A binder for this site on Immunity protein 26 from Flavobacterium faces mixed chemistry: loops and helical segments set charged side chains, which are costly to strip of water, beside oily ones that favor burial.

Target: MMFEKGHLFYFKEYIFKNGNEPKNKFFLVLKTIENGFIAAILPTKVESLHANIEKNHGCISFPEKCICCYYIPKDVVVTNNNFSFKLDTYLYAQYVFDESEVNLLSTYQIEDIEFKGKLTDEEFDKIIDCFSNSALLPRKFRKDQFKL

Starting design, a 69-residue minibinder: QQEVRLTPELLRDAQAKYRFLRKTRGISLQTFVRWYARKVRRRAAAAGIEMSDEVEDEFMSELHSRLSQ

Co-folded model of the target and the binder:
Amino acid sequence: MMFEKGHLFYFKEYIFKNGNEPKNKFFLVLKTIENGFIAAILPTKVESLHANIEKNHGCISFPEKCICCYYIPKDVVVTNNNFSFKLDTYLYAQYVFDESEVNLLSTYQIEDIEFKGKLTDEEFDKIIDCFSNSALLPRKFRKDQFKL
Amino acid sequence: QQEVRLTPELLRDAQAKYRFLRKTRGISLQTFVRWYARKVRRRAAAAGIEMSDEVEDEFMSELHSRLSQ
């Protein structure tokens, strides 16, 4: 219920599946599913891959170079409540994941999670279109009940 | 003046979360103890109770000891 499509959250000290040191991360909920949701996480590995690529707000897709991301320039308002990122932000199709709502709420409490706003329908629809057409989107999210 | 301590309730919660996170995420004991203490400190701060660094260190030490058993 709290985790609905288009909702943007900031998690304090998110614990990754690979046991790495927890880090503060933004999550964008892409779709609700039974007992959970599908989301995109914002990684920090952007600049080396995009050094020679023209970057305009929106989908950046070069399948031959294994690049598919959605680029949001800093200070661009993306939510209905006027939130904008302070840094240039890239959402990568390959980092889409699903999460159990029960497991998340048993791990984190309200003080760990900050709701930032709901993306505008225009922005959200562009992200979904960008990721849905990408071969880099994990196969799980391209078919059946997990299809975006 | 209230002071944050490792109560039996908090210990039961921490034990359950540690077992879960170790199984599902491979979290180490040291990382979990730091993470859990900071989580407790954030909750205390939201309720107007400040934990000093010294109190946090004592909390972590006690929690580490209890979870190692």

All structures and binding effects here come from computation, not from experiment. Each candidate makes one swap in the incumbent, the best binder so far, and is compared with it. Only improvements carry forward.

## Position 35

Q: Binder Trp35 lies against target Ile15, Pro22, Thr107 and Tyr108 and hydrogen-bonds to the Glu13 backbone. Is Trp35 to His affinity-enhancing, affinity-reducing or affinity-neutral?

A: Affinity-reducing, by prediction. No reliable bound arrangement emerges; the smaller ring probably cannot span this patch.

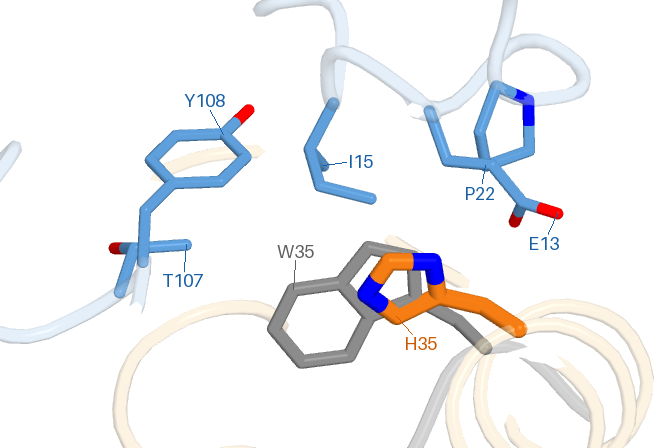
Trp35 to His is shown with target Glu13, Ile15, Pro22, Thr107 and Tyr108 (old side chain gray, new orange, target blue). Here and below, any dashes link polar atoms that lie close in one sampled model; the description keeps to bonds found in a majority of the models.

## Position 43

Q: Binder Arg43 touches target Glu111 and hydrogen-bonds to Gln109. Would Arg43 to Glu lose grip?

A: Yes, its predicted grip loosens. Its placement is uncertain, but repulsion from Glu111 is plausible.

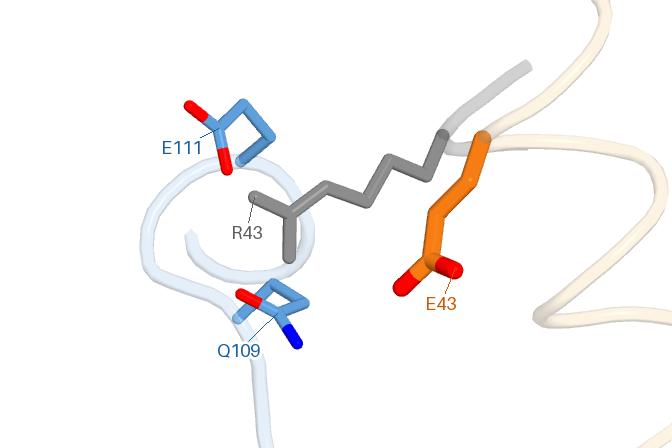
Arg43 to Glu appears with target Gln109 and Glu111.

## Position 34

Q: Binder Arg34 forms a salt bridge with target Glu21. Does the Arg34 to Tyr candidate hold on as well?

A: No, it is predicted to hold far less well. It cannot be placed reliably, perhaps because neutral tyrosine cannot replace the charge pair.

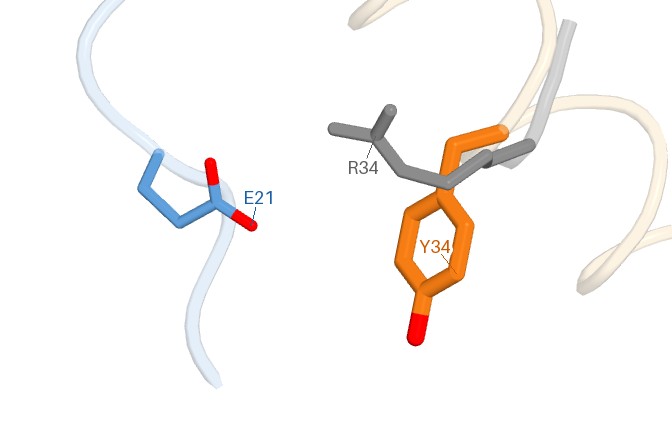
Arg34 to Tyr appears with target Glu21.

## Position 17

Q: Binder Lys17 rests on target Thr107 and hydrogen-bonds to the Ser106 backbone. What is Lys17 to Asn likely to do to binding?

A: Diminish it, the model predicts. The new contacts are uncertain; asparagine may lack the reach.

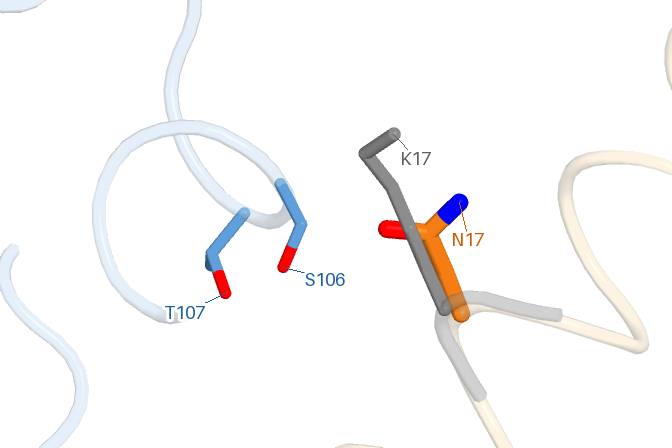
Lys17 to Asn appears with target Ser106 and Thr107.

## Position 25

Q: Binder Arg25 lies along target Ile15, Phe16 and Lys17, pairs with Glu99 and shares a backbone hydrogen bond with Gly19. Will the target be bound less tightly after Arg25 to His?

A: No, more tightly in the model, and His25 joins the incumbent. Everything persists except the Glu99 salt bridge. The contacts do not explain the gain, though a compact ring may suit this loop.

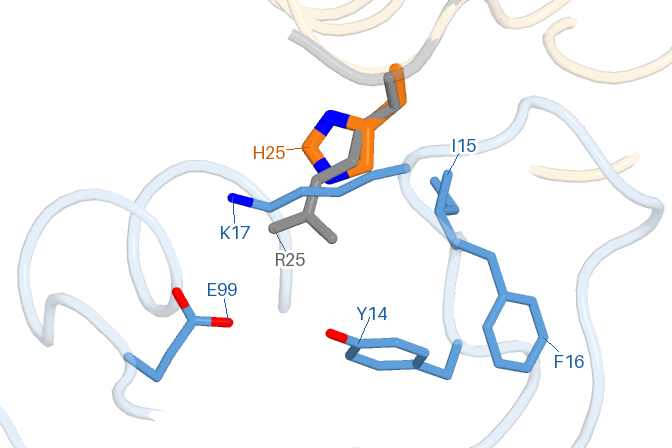
Arg25 to His appears with target Ile15, Phe16, Lys17 and Glu99.

## Position 42

Q: Binder Arg42 touches target Lys12 and forms salt bridges with Glu13 and Asp112. Does Arg42 to Gln enhance, reduce or preserve affinity?

A: It reduces predicted affinity. Glutamine only grazes Asp112, so the lost bridges are the likely cost. Elsewhere, binder Phe20 gains contact with target Asn103, and binder Lys39 trades contacts with target Thr107 and Gln109 for Lys12 and Glu13.

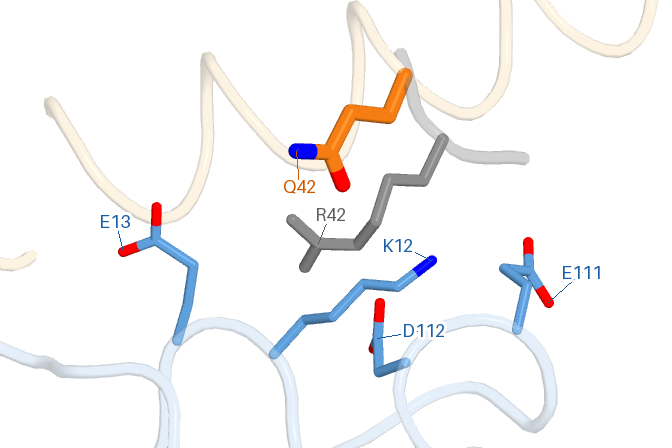
Arg42 to Gln appears with target Lys12, Glu13 and Asp112.

## Position 3

Q: Binder Glu3, in a loop, makes no lasting target contact. Would Glu3 to Arg lose grip?

A: No, its predicted grip stays about the same. Arginine also makes no lasting contact, presumably leaving the charge reversal too remote to matter.

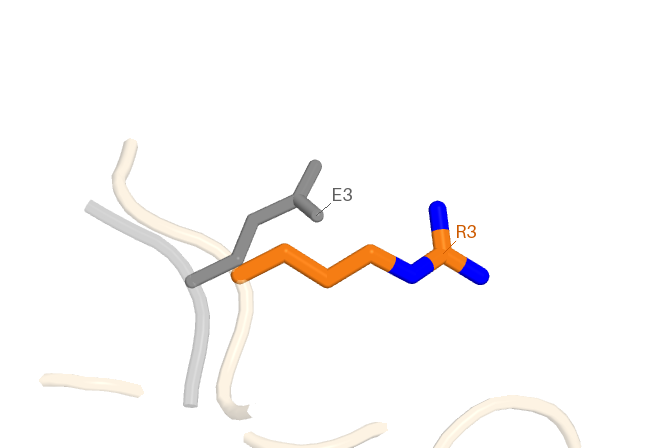
Glu3 to Arg appears with no target residue near enough to draw.

## Position 31

Q: Binder Thr31 sits against target Pro22. Does the Thr31 to His candidate hold on as well?

A: Yes, about as well by prediction, so Thr31 stays. Histidine touches target Glu21 as well as Pro22, but binder Lys17 loses its bond to target Ser106, and binder Arg42 its bridge to target Glu13. These changes may cancel.

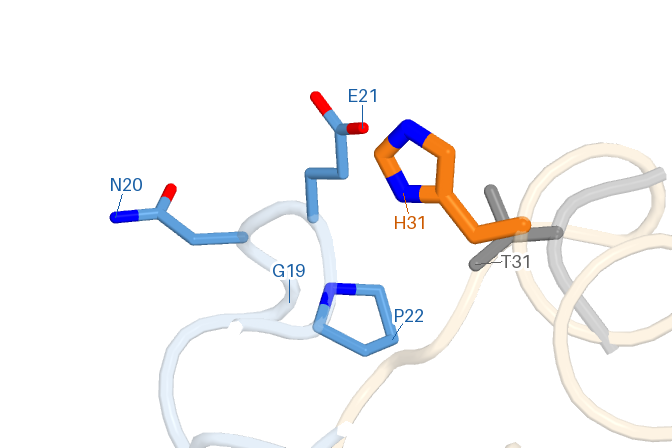
Thr31 to His appears with target Glu21 and Pro22.

## Position 38

Q: Binder Arg38 leans on target Glu13 and forms a salt bridge with it. What is Arg38 to Leu likely to do?

A: Greatly diminish predicted binding. Leucine still touches Glu13, probably covering the acid without offering a polar partner.

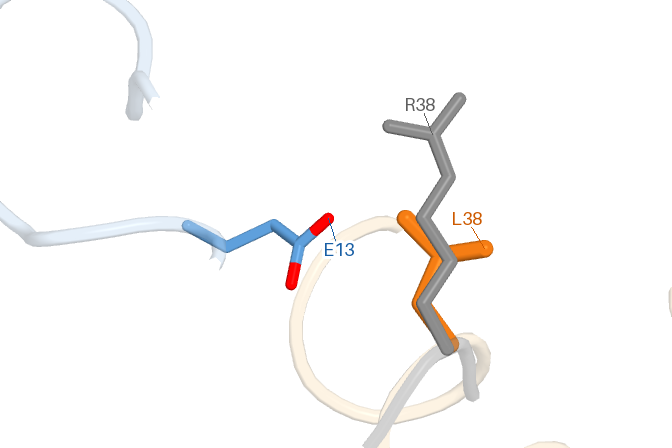
Arg38 to Leu appears with target Glu13.

## Position 42 again

Q: Binder Arg42 bridges target Glu13 and Asp112. Will the target be bound less tightly after Arg42 to His?

A: Yes, less tightly in the model. Histidine makes no persistent contact, and binder Lys39 stops resting on target Gln109. A short, mostly neutral ring seems unable to link the acids.

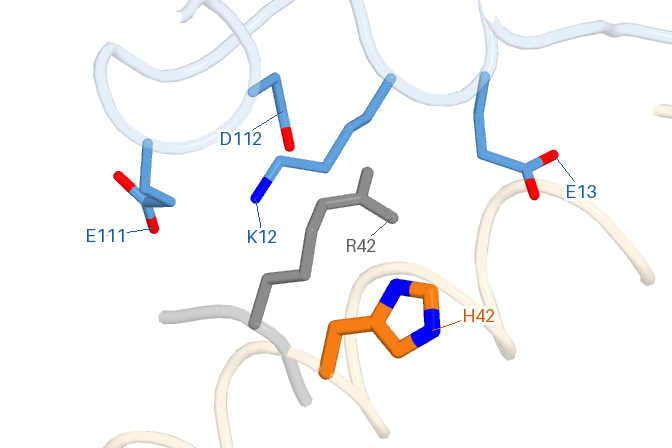
Arg42 to His appears with target Lys12, Glu13 and Asp112.

## Position 39

Q: Binder Lys39 pairs with target Asp112, touches Gln109 and hydrogen-bonds to the Thr107 backbone. Is Lys39 to Glu affinity-enhancing, affinity-reducing or affinity-neutral?

A: Strongly affinity-reducing, by prediction. No dependable complex emerges, plausibly because the new acid repels Asp112.

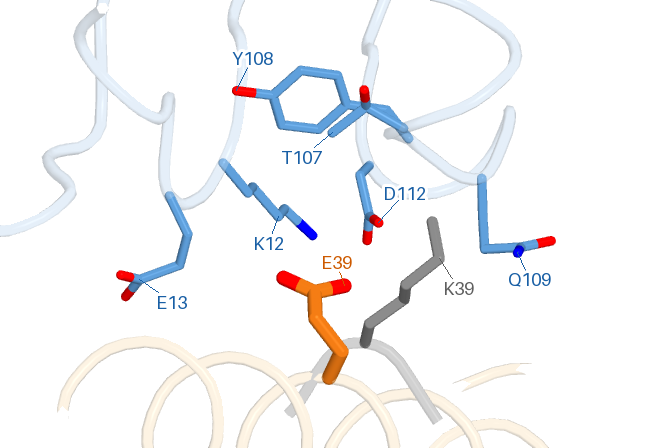
Lys39 to Glu appears with target Thr107, Gln109 and Asp112.

## Position 38 again

Q: Binder Arg38 still pairs with target Glu13. Would Arg38 to His lose grip?

A: No, its predicted grip tightens, and His38 joins the incumbent. Histidine both touches Glu13 and hydrogen-bonds to it. Given the leucine result, this acid seems to need a polar partner, though not necessarily a charged one.

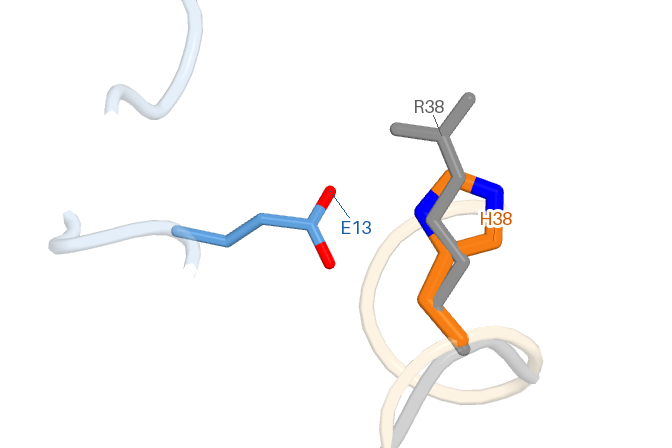
Arg38 to His appears with target Glu13.

## Position 39 again

Q: Binder Lys39 contacts target Thr107, Gln109 and Asp112. Does the Lys39 to Asp candidate hold on as well?

A: No, it is predicted to hold far less well. Its geometry is unresolved, but as with glutamate, repulsion from Asp112 is likely.

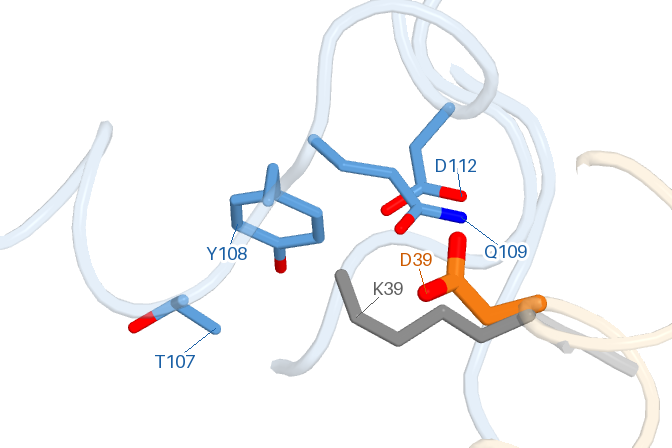
Lys39 to Asp is overlaid on the earlier design's pose, with target Thr107, Gln109 and Asp112.

## Position 25 again

Q: Binder His25 lies along target Ile15, Phe16 and Lys17, its backbone bonded to Gly19. What is His25 to Gln likely to do?

A: Diminish predicted binding. Glutamine adds a hydrogen bond to the target Lys17 backbone and keeps the other contacts except Phe16. Ring packing may be worth more than the extra bond.

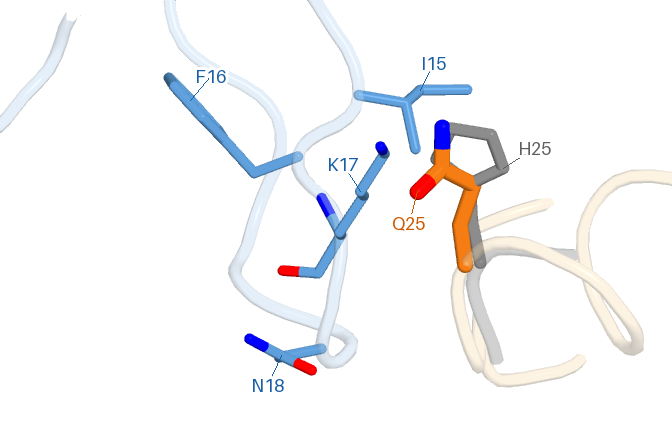
His25 to Gln appears with target Ile15, Phe16 and Lys17.

## Position 39 revisited

Q: Binder Lys39 retains its links to target Thr107, Gln109 and Asp112. Will the target be bound less tightly after Lys39 to Ser?

A: No, more tightly in the model, and Ser39 joins the incumbent. Its only contact is a hydrogen bond to Asp112. A small hydroxyl may satisfy this acid without the cost of immobilizing a long, flexible chain.

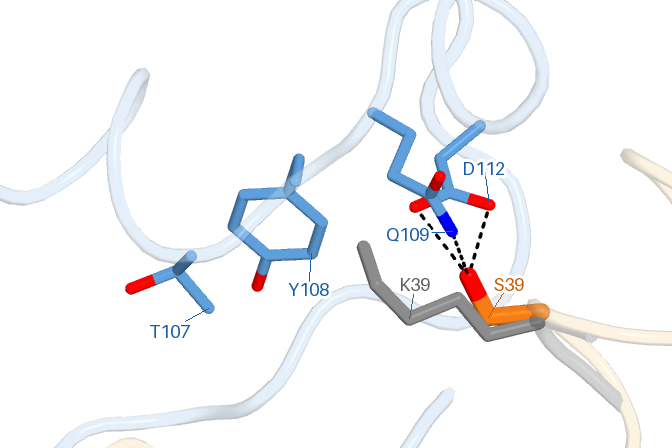
Lys39 to Ser appears with target Thr107, Gln109 and Asp112.

## Position 17 again

Q: Binder Lys17 now touches only target Thr107. Does Lys17 to Glu enhance, reduce or preserve affinity?

A: It sharply reduces predicted affinity, leaving no trustworthy placement. Like asparagine, glutamate gives up length and positive charge, and its negative charge may also disagree with this acid-rich site.

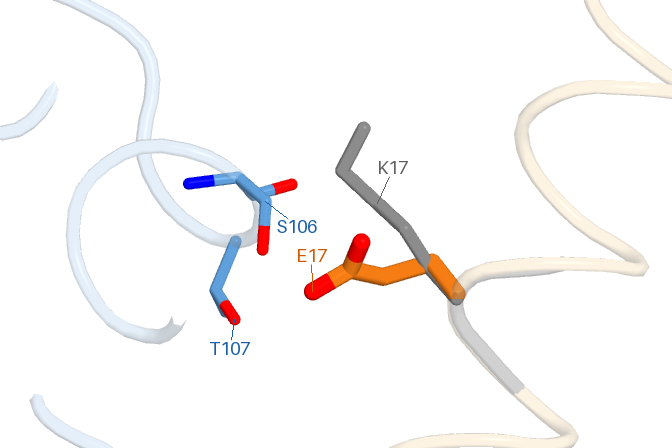
Lys17 to Glu is overlaid on the earlier design's pose, with target Ser106 and Thr107.

## Position 34 again

Q: Binder Arg34 still pairs with target Glu21. Would Arg34 to Tyr lose grip in the present incumbent?

A: Yes, its predicted grip loosens. Tyrosine finds no lasting partner, again suggesting that the salt bridge matters.

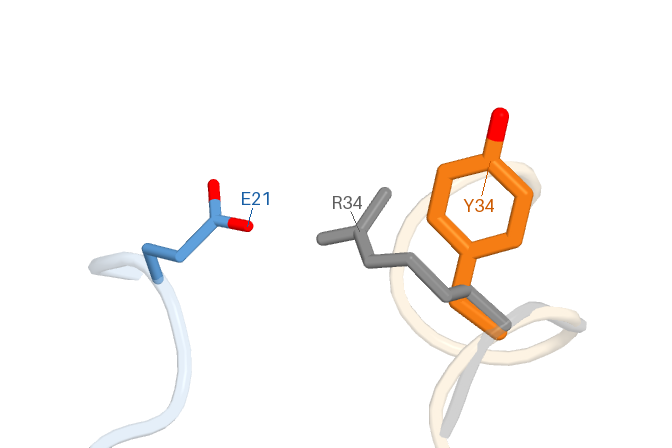
Arg34 to Tyr appears with target Glu21.

## Position 42 revisited

Q: Binder Arg42 touches target Lys12 and Glu111 while bridging Glu13 and Asp112. Does the Arg42 to Tyr candidate hold on as well?

A: No, it is predicted to hold far less well. Its contacts cannot be assigned, but a bulky neutral ring probably serves the two acids poorly.

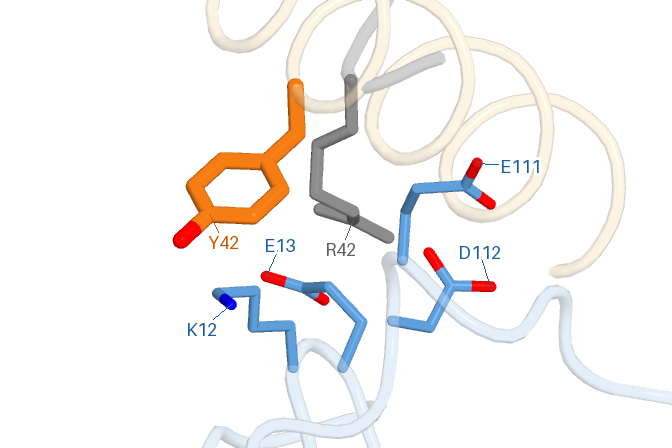
Arg42 to Tyr appears with target Lys12, Glu13, Glu111 and Asp112.

## What the target wants

The best design carries Arg25 to His, Arg38 to His and Lys39 to Ser, and is predicted to bind far better than the start.

Final design: QQEVRLTPELLRDAQAKYRFLRKTHGISLQTFVRWYAHSVRRRAAAAGIEMSDEVEDEFMSELHSRLSQ

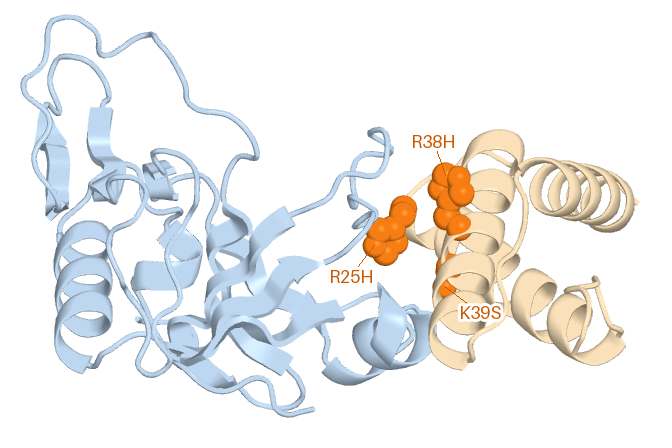
The final complex shows the target in pale blue and the binder in pale orange, with changed side chains as orange spheres.

On the binder's first helix, the predictions favor a long, positive Lys17 beside target Thr107, and a compact His25 ring against target Ile15, Phe16 and Lys17. Binder Phe20, Leu21 and the loop residue Ile27 add packing, though none is varied here.

On the second helix, they favor a large aromatic Trp35 over target Ile15 and Tyr108, surrounded by partners for the target's acids. Arginine is preferred at binder positions 34 (facing target Glu21), 42 (Glu13 and Asp112) and 43 (Gln109 and Glu111). Smaller hydrogen-bonding side chains do better at binder positions 38 and 39, with histidine for target Glu13 and serine for Asp112.

The predictions disfavor acids at binder positions 17, 39 and 43, a smaller ring at 35, a purely oily side chain at 38, and neutral replacements for Arg34 or Arg42.